# Side-chain swaps in a minibinder against a DinB family protein

The target is a DinB family protein from Bacillales: MYELKLIETYKTDLEKYSVEQLRYSPAVEAWSISQVYDHVIVVAHEYLDQVDTCATLKTKQKSGKTDFGEQLFKRGSFPAIKIKLPDELNAPPSNIDSKEFLQNRLTELSERMKILRETAAESNREYKIKHGGFGWLNAQEWYDLIGMHFRHHTRQIEETNKSNRSE

The starting binder, a minibinder of 80 residues: MKLNREELVKLLKQFMPELSDDLAEKIALAFAEGIFKPLGVDFDDVSEENMKFIEDFLKAFAEDYKEKGSYKGFFRPFEQ

Here is the predicted structure of the unmutated complex.
């Protein structure tokens, strides 16, 4: 699926939620839809920052991905795993953003992804930045993580929507 | 090979000796339940391949924290 189309789906779906649905936590310590939106937007910008950085590099990196990173990119999707960090390590995503604010953030993200799409595609594949879990990633690989991550959390949003409707 | 929670905590602390016992137990539980079991690791019969995976994962986690001073970068894709 094209990453930009995923963002448009998120924007369209956002209009369908009441504020109560947006803030609803489906279980103790589970994220609300608002928190999932904040998280995927923040992480997407972090990955785009790495796309930018890769494009400015002058020195080639011989090292590649970890075995976990290789399997991730071979599959083209995140495995269905999830982790709840201990509270001592956790800063939960925002659950106070308005729909208008989230819409503006999604629009800003979409515009940034359009600009950097060609940068990622044209960047030298041997210019890489290390991801702690996946290993050394080039610009296109950092960019591709965004769509994988949105798809990963789409399942979580669908579960939360089922819980909301069952009420 | 059997790998119980106490042994997983020990392995984690080999890479991260600075963790308190309480925090190490919380992290080990989160990894076992949130990552390793869902990926098919059978803790009552850990294959050589899965043992290597666990060790490499814990090492990568520790190295990422050591470099960045934060656990967030490594966990970002898998948080909920």
């Amino acid at each position: 699926m094209y990453e930009l189309k995923l963002i448009e789906t998120y924007k369209t779906d956002l209009e369908k939620y009441s504020v109560e649905q947006l803030r609803y936590s489906p279980a103790v310590e589970a994220w609300s839809i608002s928190q999932v939106y904040d998280h995927v937007i923040v992480v997407a910008h972090e990955y785009l920052d790495q796309v930018d950085t890769c494009a400015t590099l002058k020195t080639k990196q011989k090292s590649g991905k970890t075995d976990f990173g290789e399997q991730l990119f071979k599959r083209g999707s995140f495995p269905a795993i999830k982790i709840k960090l201990p509270d001592e390590l956790n800063a939960p995503p925002s659950n106070i953003d308005s729909k208008e604010f989230l819409q503006n953030r999604l629009t800003e993200l979409s515009e940034r992804m359009k600009i950097l799409r060609e940068t990622a595609a044209e960047s030298n594949r041997e210019y890489k930045i290390k991801h702690g879990g996946f290993g050394w990633l080039n610009a296109q690989e950092w960019y591709d993580l965004i769509g994988m991550h949105f798809r990963h959390h789409t399942r979580q949003i669908e579960e939360t929507n089922k819980s909301n409707r069952s009420e | 090979m059997k790998l119980n929670r106490e042994e997983l905590v020990k392995l984690l602390k080999q890479f991260m000796p600075e963790l308190s016992d309480d925090l190490a137990e919380k992290i080990a539980l989160a990894f076992a339940e949130g990552i390793f079991k869902p990926l098919g690791v059978d803790f009552d019969d850990v294959s050589e391949e899965n043992m290597k995976f666990i060790e490499d994962f814990l090492k990568a986690f520790a190295e990422d924290y050591k470099e960045k001073g934060s656990y967030k970068g490594f966990f970002r894709p898998f948080e909920q």

The site combines a target loop running from Phe78 to Asn90, helical residues including Glu46, Tyr47, Phe68 and His149, and the stretch from Lys130 to Phe134. The binder meets it with its second and third helices and its C-terminal loop.

All structures and outcomes here are computed by a predictive model, not measured in an experiment. Each variant is built on the best design so far, called the reference, and compared with it.

## L23F and P77T

Binder Leu23 rests on target Pro86, Glu88 and Leu89. Binder Pro77 lies against target Phe78 and Phe134, with a backbone hydrogen bond to His152.

The modelled interaction gets weaker, and both swaps are dropped. The model cannot place this variant reliably, so no contacts explain the loss.

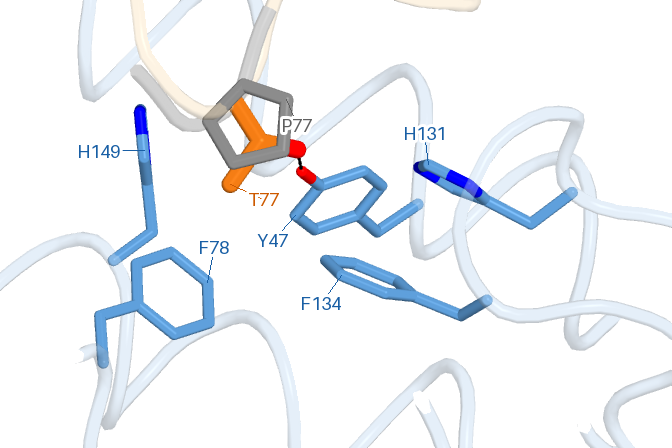
P77T, with the old side chain gray, the new one orange, and target residues including Tyr47, Phe78 and Phe134 blue. Dashes in these pictures mark polar contacts in a single prediction; the description keeps to bonds found in a majority of the models.

## F53K and Y71H

Binder Phe53 only grazes target Phe68, while binder Tyr71 leans on target Leu89.

The pair is predicted to be tolerated, without displacing the reference. Lys53 has no lasting contact, but His71 touches target Leu89 and Asn90 and hydrogen-bonds to the Leu89 backbone. One polar ring can apparently stand in for another here.

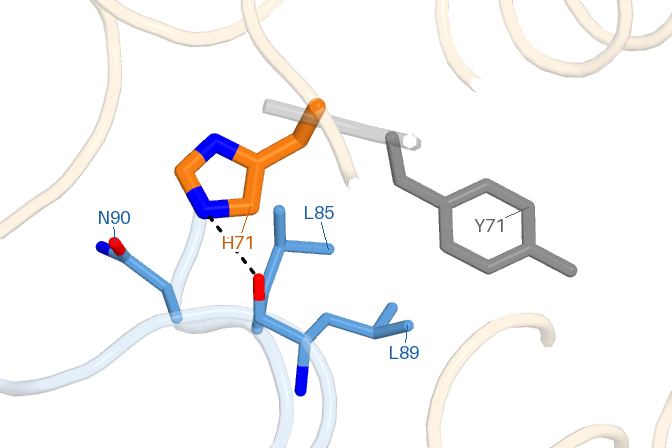
Y71H beside target Leu85, Leu89 and Asn90.

## L23R and A30G

Binder Leu23 covers target Pro86, Glu88 and Leu89, and binder Ala30 touches target Ile83.

By the model, this variant is less likely to bind, and it is set aside. No dependable pose emerges to show why, though glycine could loosen the second helix.

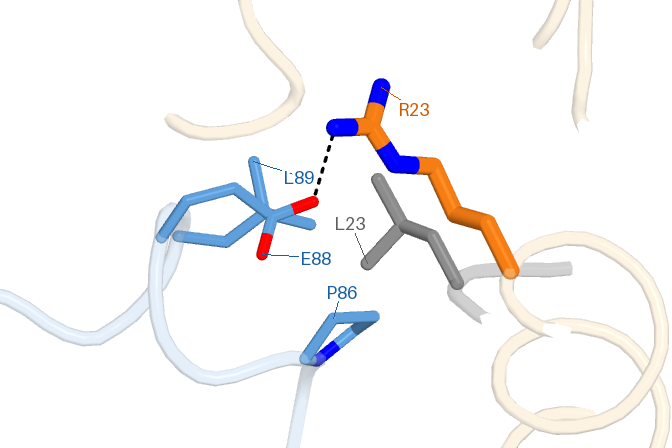
L23R near target Pro86, Glu88 and Leu89.

## F57W and P77E

Binder Phe57, in the third helix, has no consistent contact with the target. Binder Pro77 offers a nonpolar ring to target Phe78 and Phe134.

The modelled interface improves, and this variant becomes the reference. Trp57 reaches target Phe68. Glu77 hydrogen-bonds to target Tyr47 and His131, lies along Tyr47, Phe78 and His149, and makes backbone hydrogen bonds to His149 and His153. Its carboxylate probably satisfies polar groups that proline cannot, although the larger ring at 57 may share the credit.

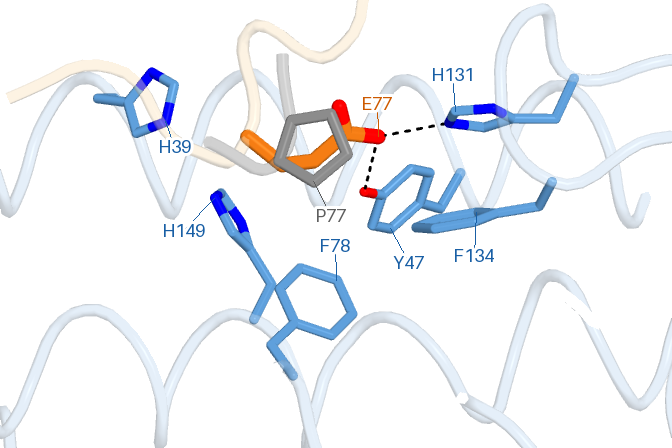
P77E among target Tyr47, Phe78, His131 and His149.

## L23D and K72D

In the new reference, binder Leu23 touches target Pro86 and binder Lys72 touches target Leu89.

The modelled interaction is about as strong as before, so the reference stays. Asp23 merely brushes target Leu89, and Asp72 does the same at Asn90. The original contacts seem dispensable, at least in this combination.

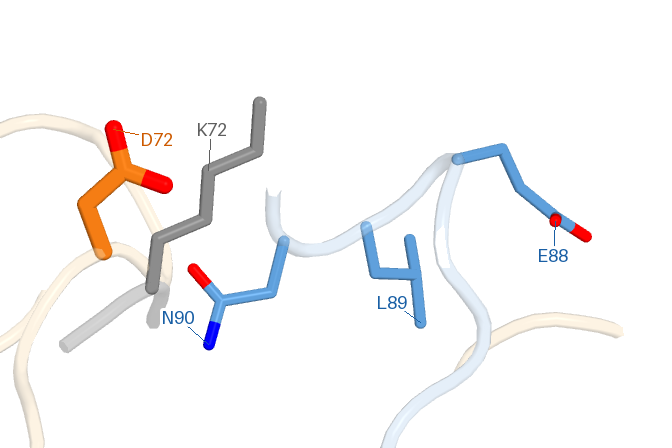
K72D beside target Glu88, Leu89 and Asn90.

## A60V and E77D

Binder Ala60 scarcely reaches target Gly132, while binder Glu77 bonds to target Tyr47 and His131.

The model predicts the pair to be damaging, and neither swap is kept. Val60 now meets target Gly132. Asp77 retains both side-chain hydrogen bonds but loses the packing on target His149 and the backbone bond to His153. Being one carbon shorter, it may hold the loop less snugly.

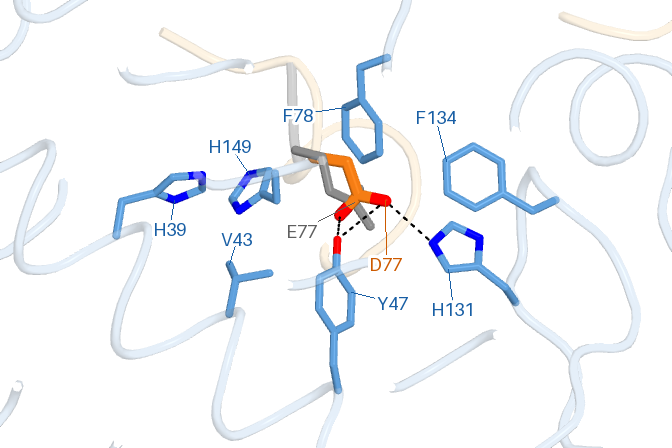
E77D among target Tyr47, Phe78, His131 and His149.

## P38A and F74S

Binder Pro38, in the second helix, sits at the edge of contact with target Ala80 and Ile81. Binder Phe74 skims target Ile83, Gly132 and Gly133.

The modelled interaction gets stronger, and both swaps join the reference. Ala38 settles on target Ile81, while Ser74 only grazes Gly132. Binder Trp57 gains target Ile81 and Ile83, and binder Phe53 gains target Phe68. Removing a rigid proline and a bulky ring may let the helices seat better, but the two effects cannot be separated.

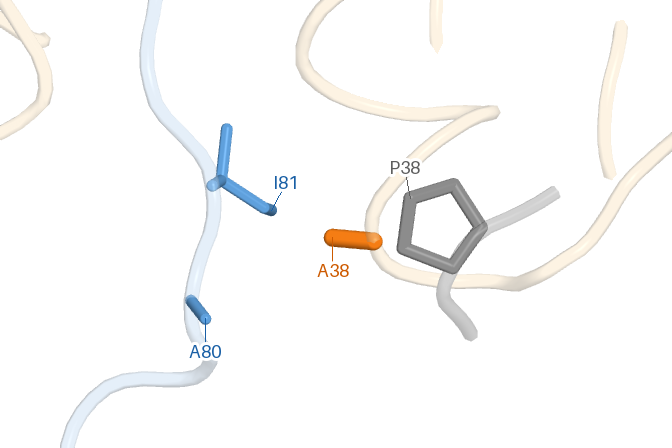
P38A next to target Ala80 and Ile81.

## F53L and E77R

Binder Phe53 now rests on target Phe68, and binder Glu77 holds its bonds to target Tyr47 and His131.

The modelled interface deteriorates, leaving the reference unchanged. Leu53 has no stable contact, and Arg77 keeps only packing against target His149. A long, positive side chain probably cannot replace a hydrogen-bond acceptor here, though the lost ring at 53 may also matter.

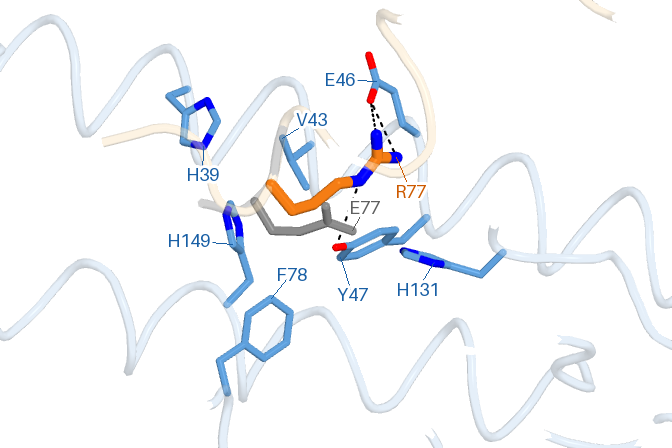
E77R near target Glu46, Tyr47, His131 and His149.

## K72E and E77D

Binder Lys72 touches target Ala91. Binder Glu77 spans target Tyr47, His131, His149 and His153.

This variant is less likely to bind, by the model, and is discarded. Glu72 finds no steady partner, and Asp77 again gives up the packing on target His149 and the backbone bond to His153. Since an acid at 72 was tolerated earlier, the shorter side chain at 77 is the likelier cause.

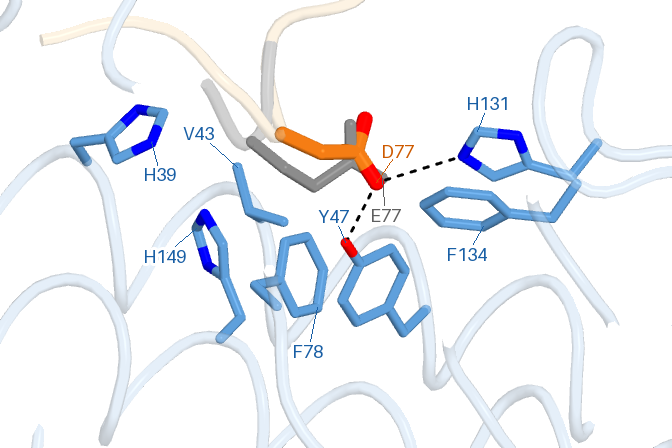
E77D with target Val43, Tyr47, His131 and His149.

## E77M and E79Q

Binder Glu77 bonds to target Tyr47 and His131, and binder Glu79 lies against target Trp31.

The modelled interaction gets much weaker, so the reference stands. Met77 packs against target Phe78, Phe134 and His149 and keeps the backbone bonds, but loses those to Tyr47 and His131. Gln79 retains target Trp31, adds Leu85 and hydrogen-bonds to Asn90. Length alone seems insufficient at 77, although removing the charge at 79 could contribute.

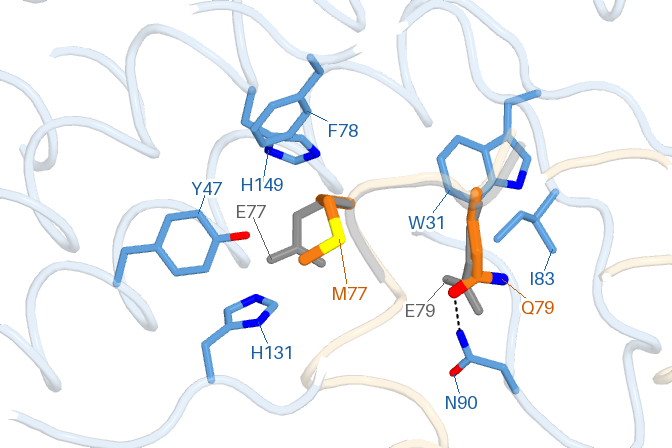
E77M and E79Q with target Trp31, Tyr47, Asn90 and His131.

## E77S and F78L

Next to Glu77 and its hydrogen bonds, binder Phe78 nestles among target Phe68, Phe78, Pro79's neighbour Ile81, Ile83, Phe134 and His152. Its backbone pairs with that of target Ile83.

These swaps are predicted to be damaging and are not adopted. Ser77 bonds to target Tyr47 but no longer to His131 or His153. Leu78 preserves the backbone pairing yet packs only on target Phe78 and Ile83. Both replacements look too small for their sites.

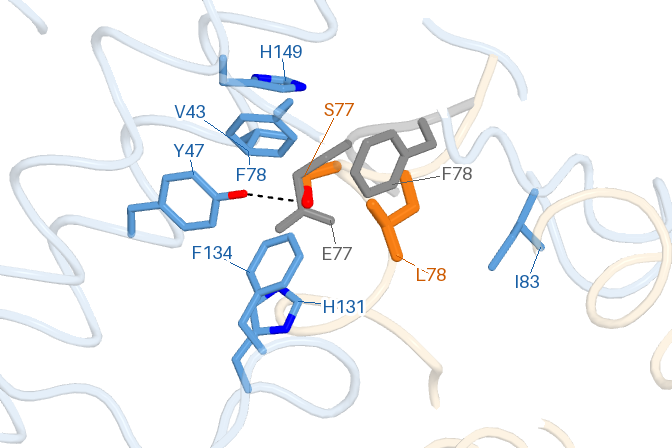
E77S and F78L among target Tyr47, Phe78, Ile83 and Phe134.

## Y71R and E77L

Binder Tyr71 leans on target Leu89, and binder Glu77 links target Tyr47 and His131.

The modelled interface deteriorates, and the reference is retained. Arg71 makes only glancing contact with target Glu46 and Ala91. Leu77 fits against target Tyr47, Phe78, Phe134 and His149, but its side chain cannot hydrogen-bond. As with methionine, nonpolar packing appears a poor substitute, though the swap at 71 may add to the loss.

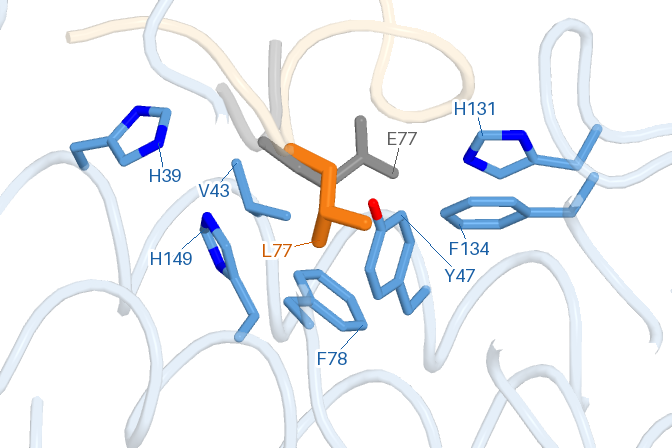
E77L among target Tyr47, Phe78, Phe134 and His149.

## L23F and K26Y

Binder Leu23 touches target Pro86 and Glu88. Binder Lys26 rests on the same proline and forms a salt bridge with that glutamate.

The model makes this variant far less likely to bind, and it goes no further. Phe23 adds target Leu89 and Tyr26 keeps Pro86, but the salt bridge disappears. That lost charge pair is a plausible cause. Bulk at 23 is also suspect, since both earlier variants with a large residue there fared worse.

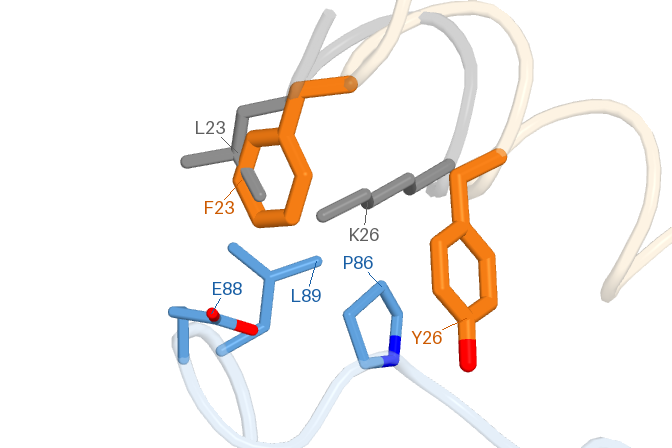
L23F and K26Y against target Pro86, Glu88 and Leu89.

## I54L and A62G

Binder Ile54 and Ala62 lie in the third helix, and neither has a persistent contact with the target.

The pair is predicted to be advantageous and is carried into the reference. The new residues also stay clear of the target. Elsewhere, binder Asp64 and Ser74 gain target Gly132 and binder Phe75 gains target Phe68, while other contacts fade. The helix may shift subtly, but the contacts do not really explain the gain.

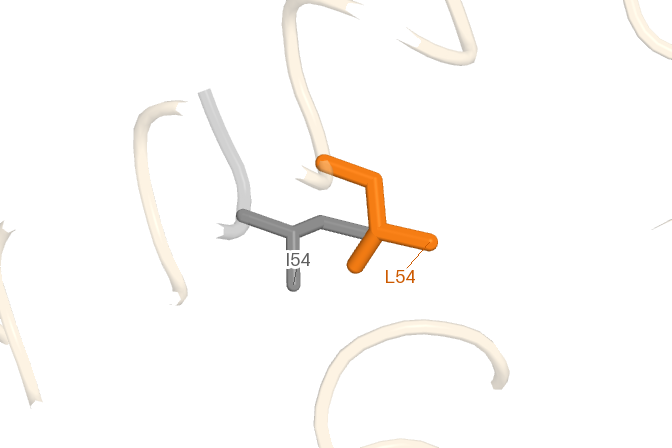
I54L, with no target residue close enough to be drawn.

## G34A and F75E

Binder Gly34 sits just within reach of target Ile81, Lys82 and Ile83. Binder Phe75 packs against target Phe68 and Gly133.

The modelled interaction weakens sharply, and both swaps are rejected. Ala34 touches target Ile83, but Glu75 has no steady partner. Binder Ile35 loses target Ile81, and binder Trp57 loses target Ile81 and Ile83. The added methyl may push the target loop away, or the new charge may disrupt the nonpolar cluster.

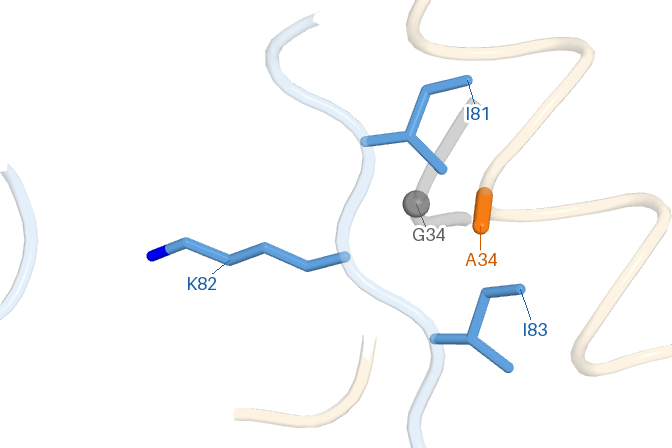
G34A beside target Ile81, Lys82 and Ile83.

## What this target asks of a binder

The best design carries P38A, I54L, F57W, A62G, F74S and P77E. Its modelled interface is confidently placed and much better than the starting one.

Its sequence: MKLNREELVKLLKQFMPELSDDLAEKIALAFAEGIFKALGVDFDDVSEENMKFLEDWLKAFGEDYKEKGSYKGSFREFEQ

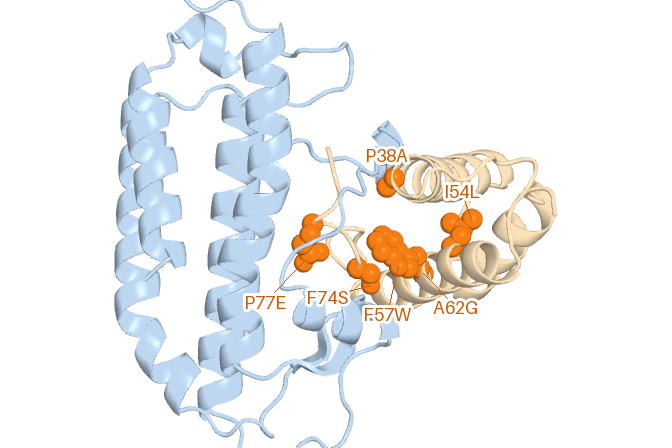
The final complex, with the target pale blue, the binder pale orange and side chains that differ from the start as orange spheres.

The predictions favor glutamate at binder position 77, accepting hydrogen bonds from target Tyr47 and His131 while the backbone engages His149 and His153. Every variant replacing it fared worse, whether with a shorter, nonpolar or positive residue, although each also carried another swap.

Around it, the model prefers aromatic binder residues at 53, 57, 75 and 78, facing the nonpolar surface around target Phe68, Ile81 and Ile83. Small side chains suit binder positions 34, 38 and 74. Binder Lys26 and Arg76 supply positive partners for target Glu88 and Glu46, and the backbones of binder Phe78 and Gln80 pair with target Ile83.

The predictions argue against losing the carboxylate at 77, shrinking the ring at 78, combining a larger residue at 34 with a charge at 75, or installing aromatics at both 23 and 26.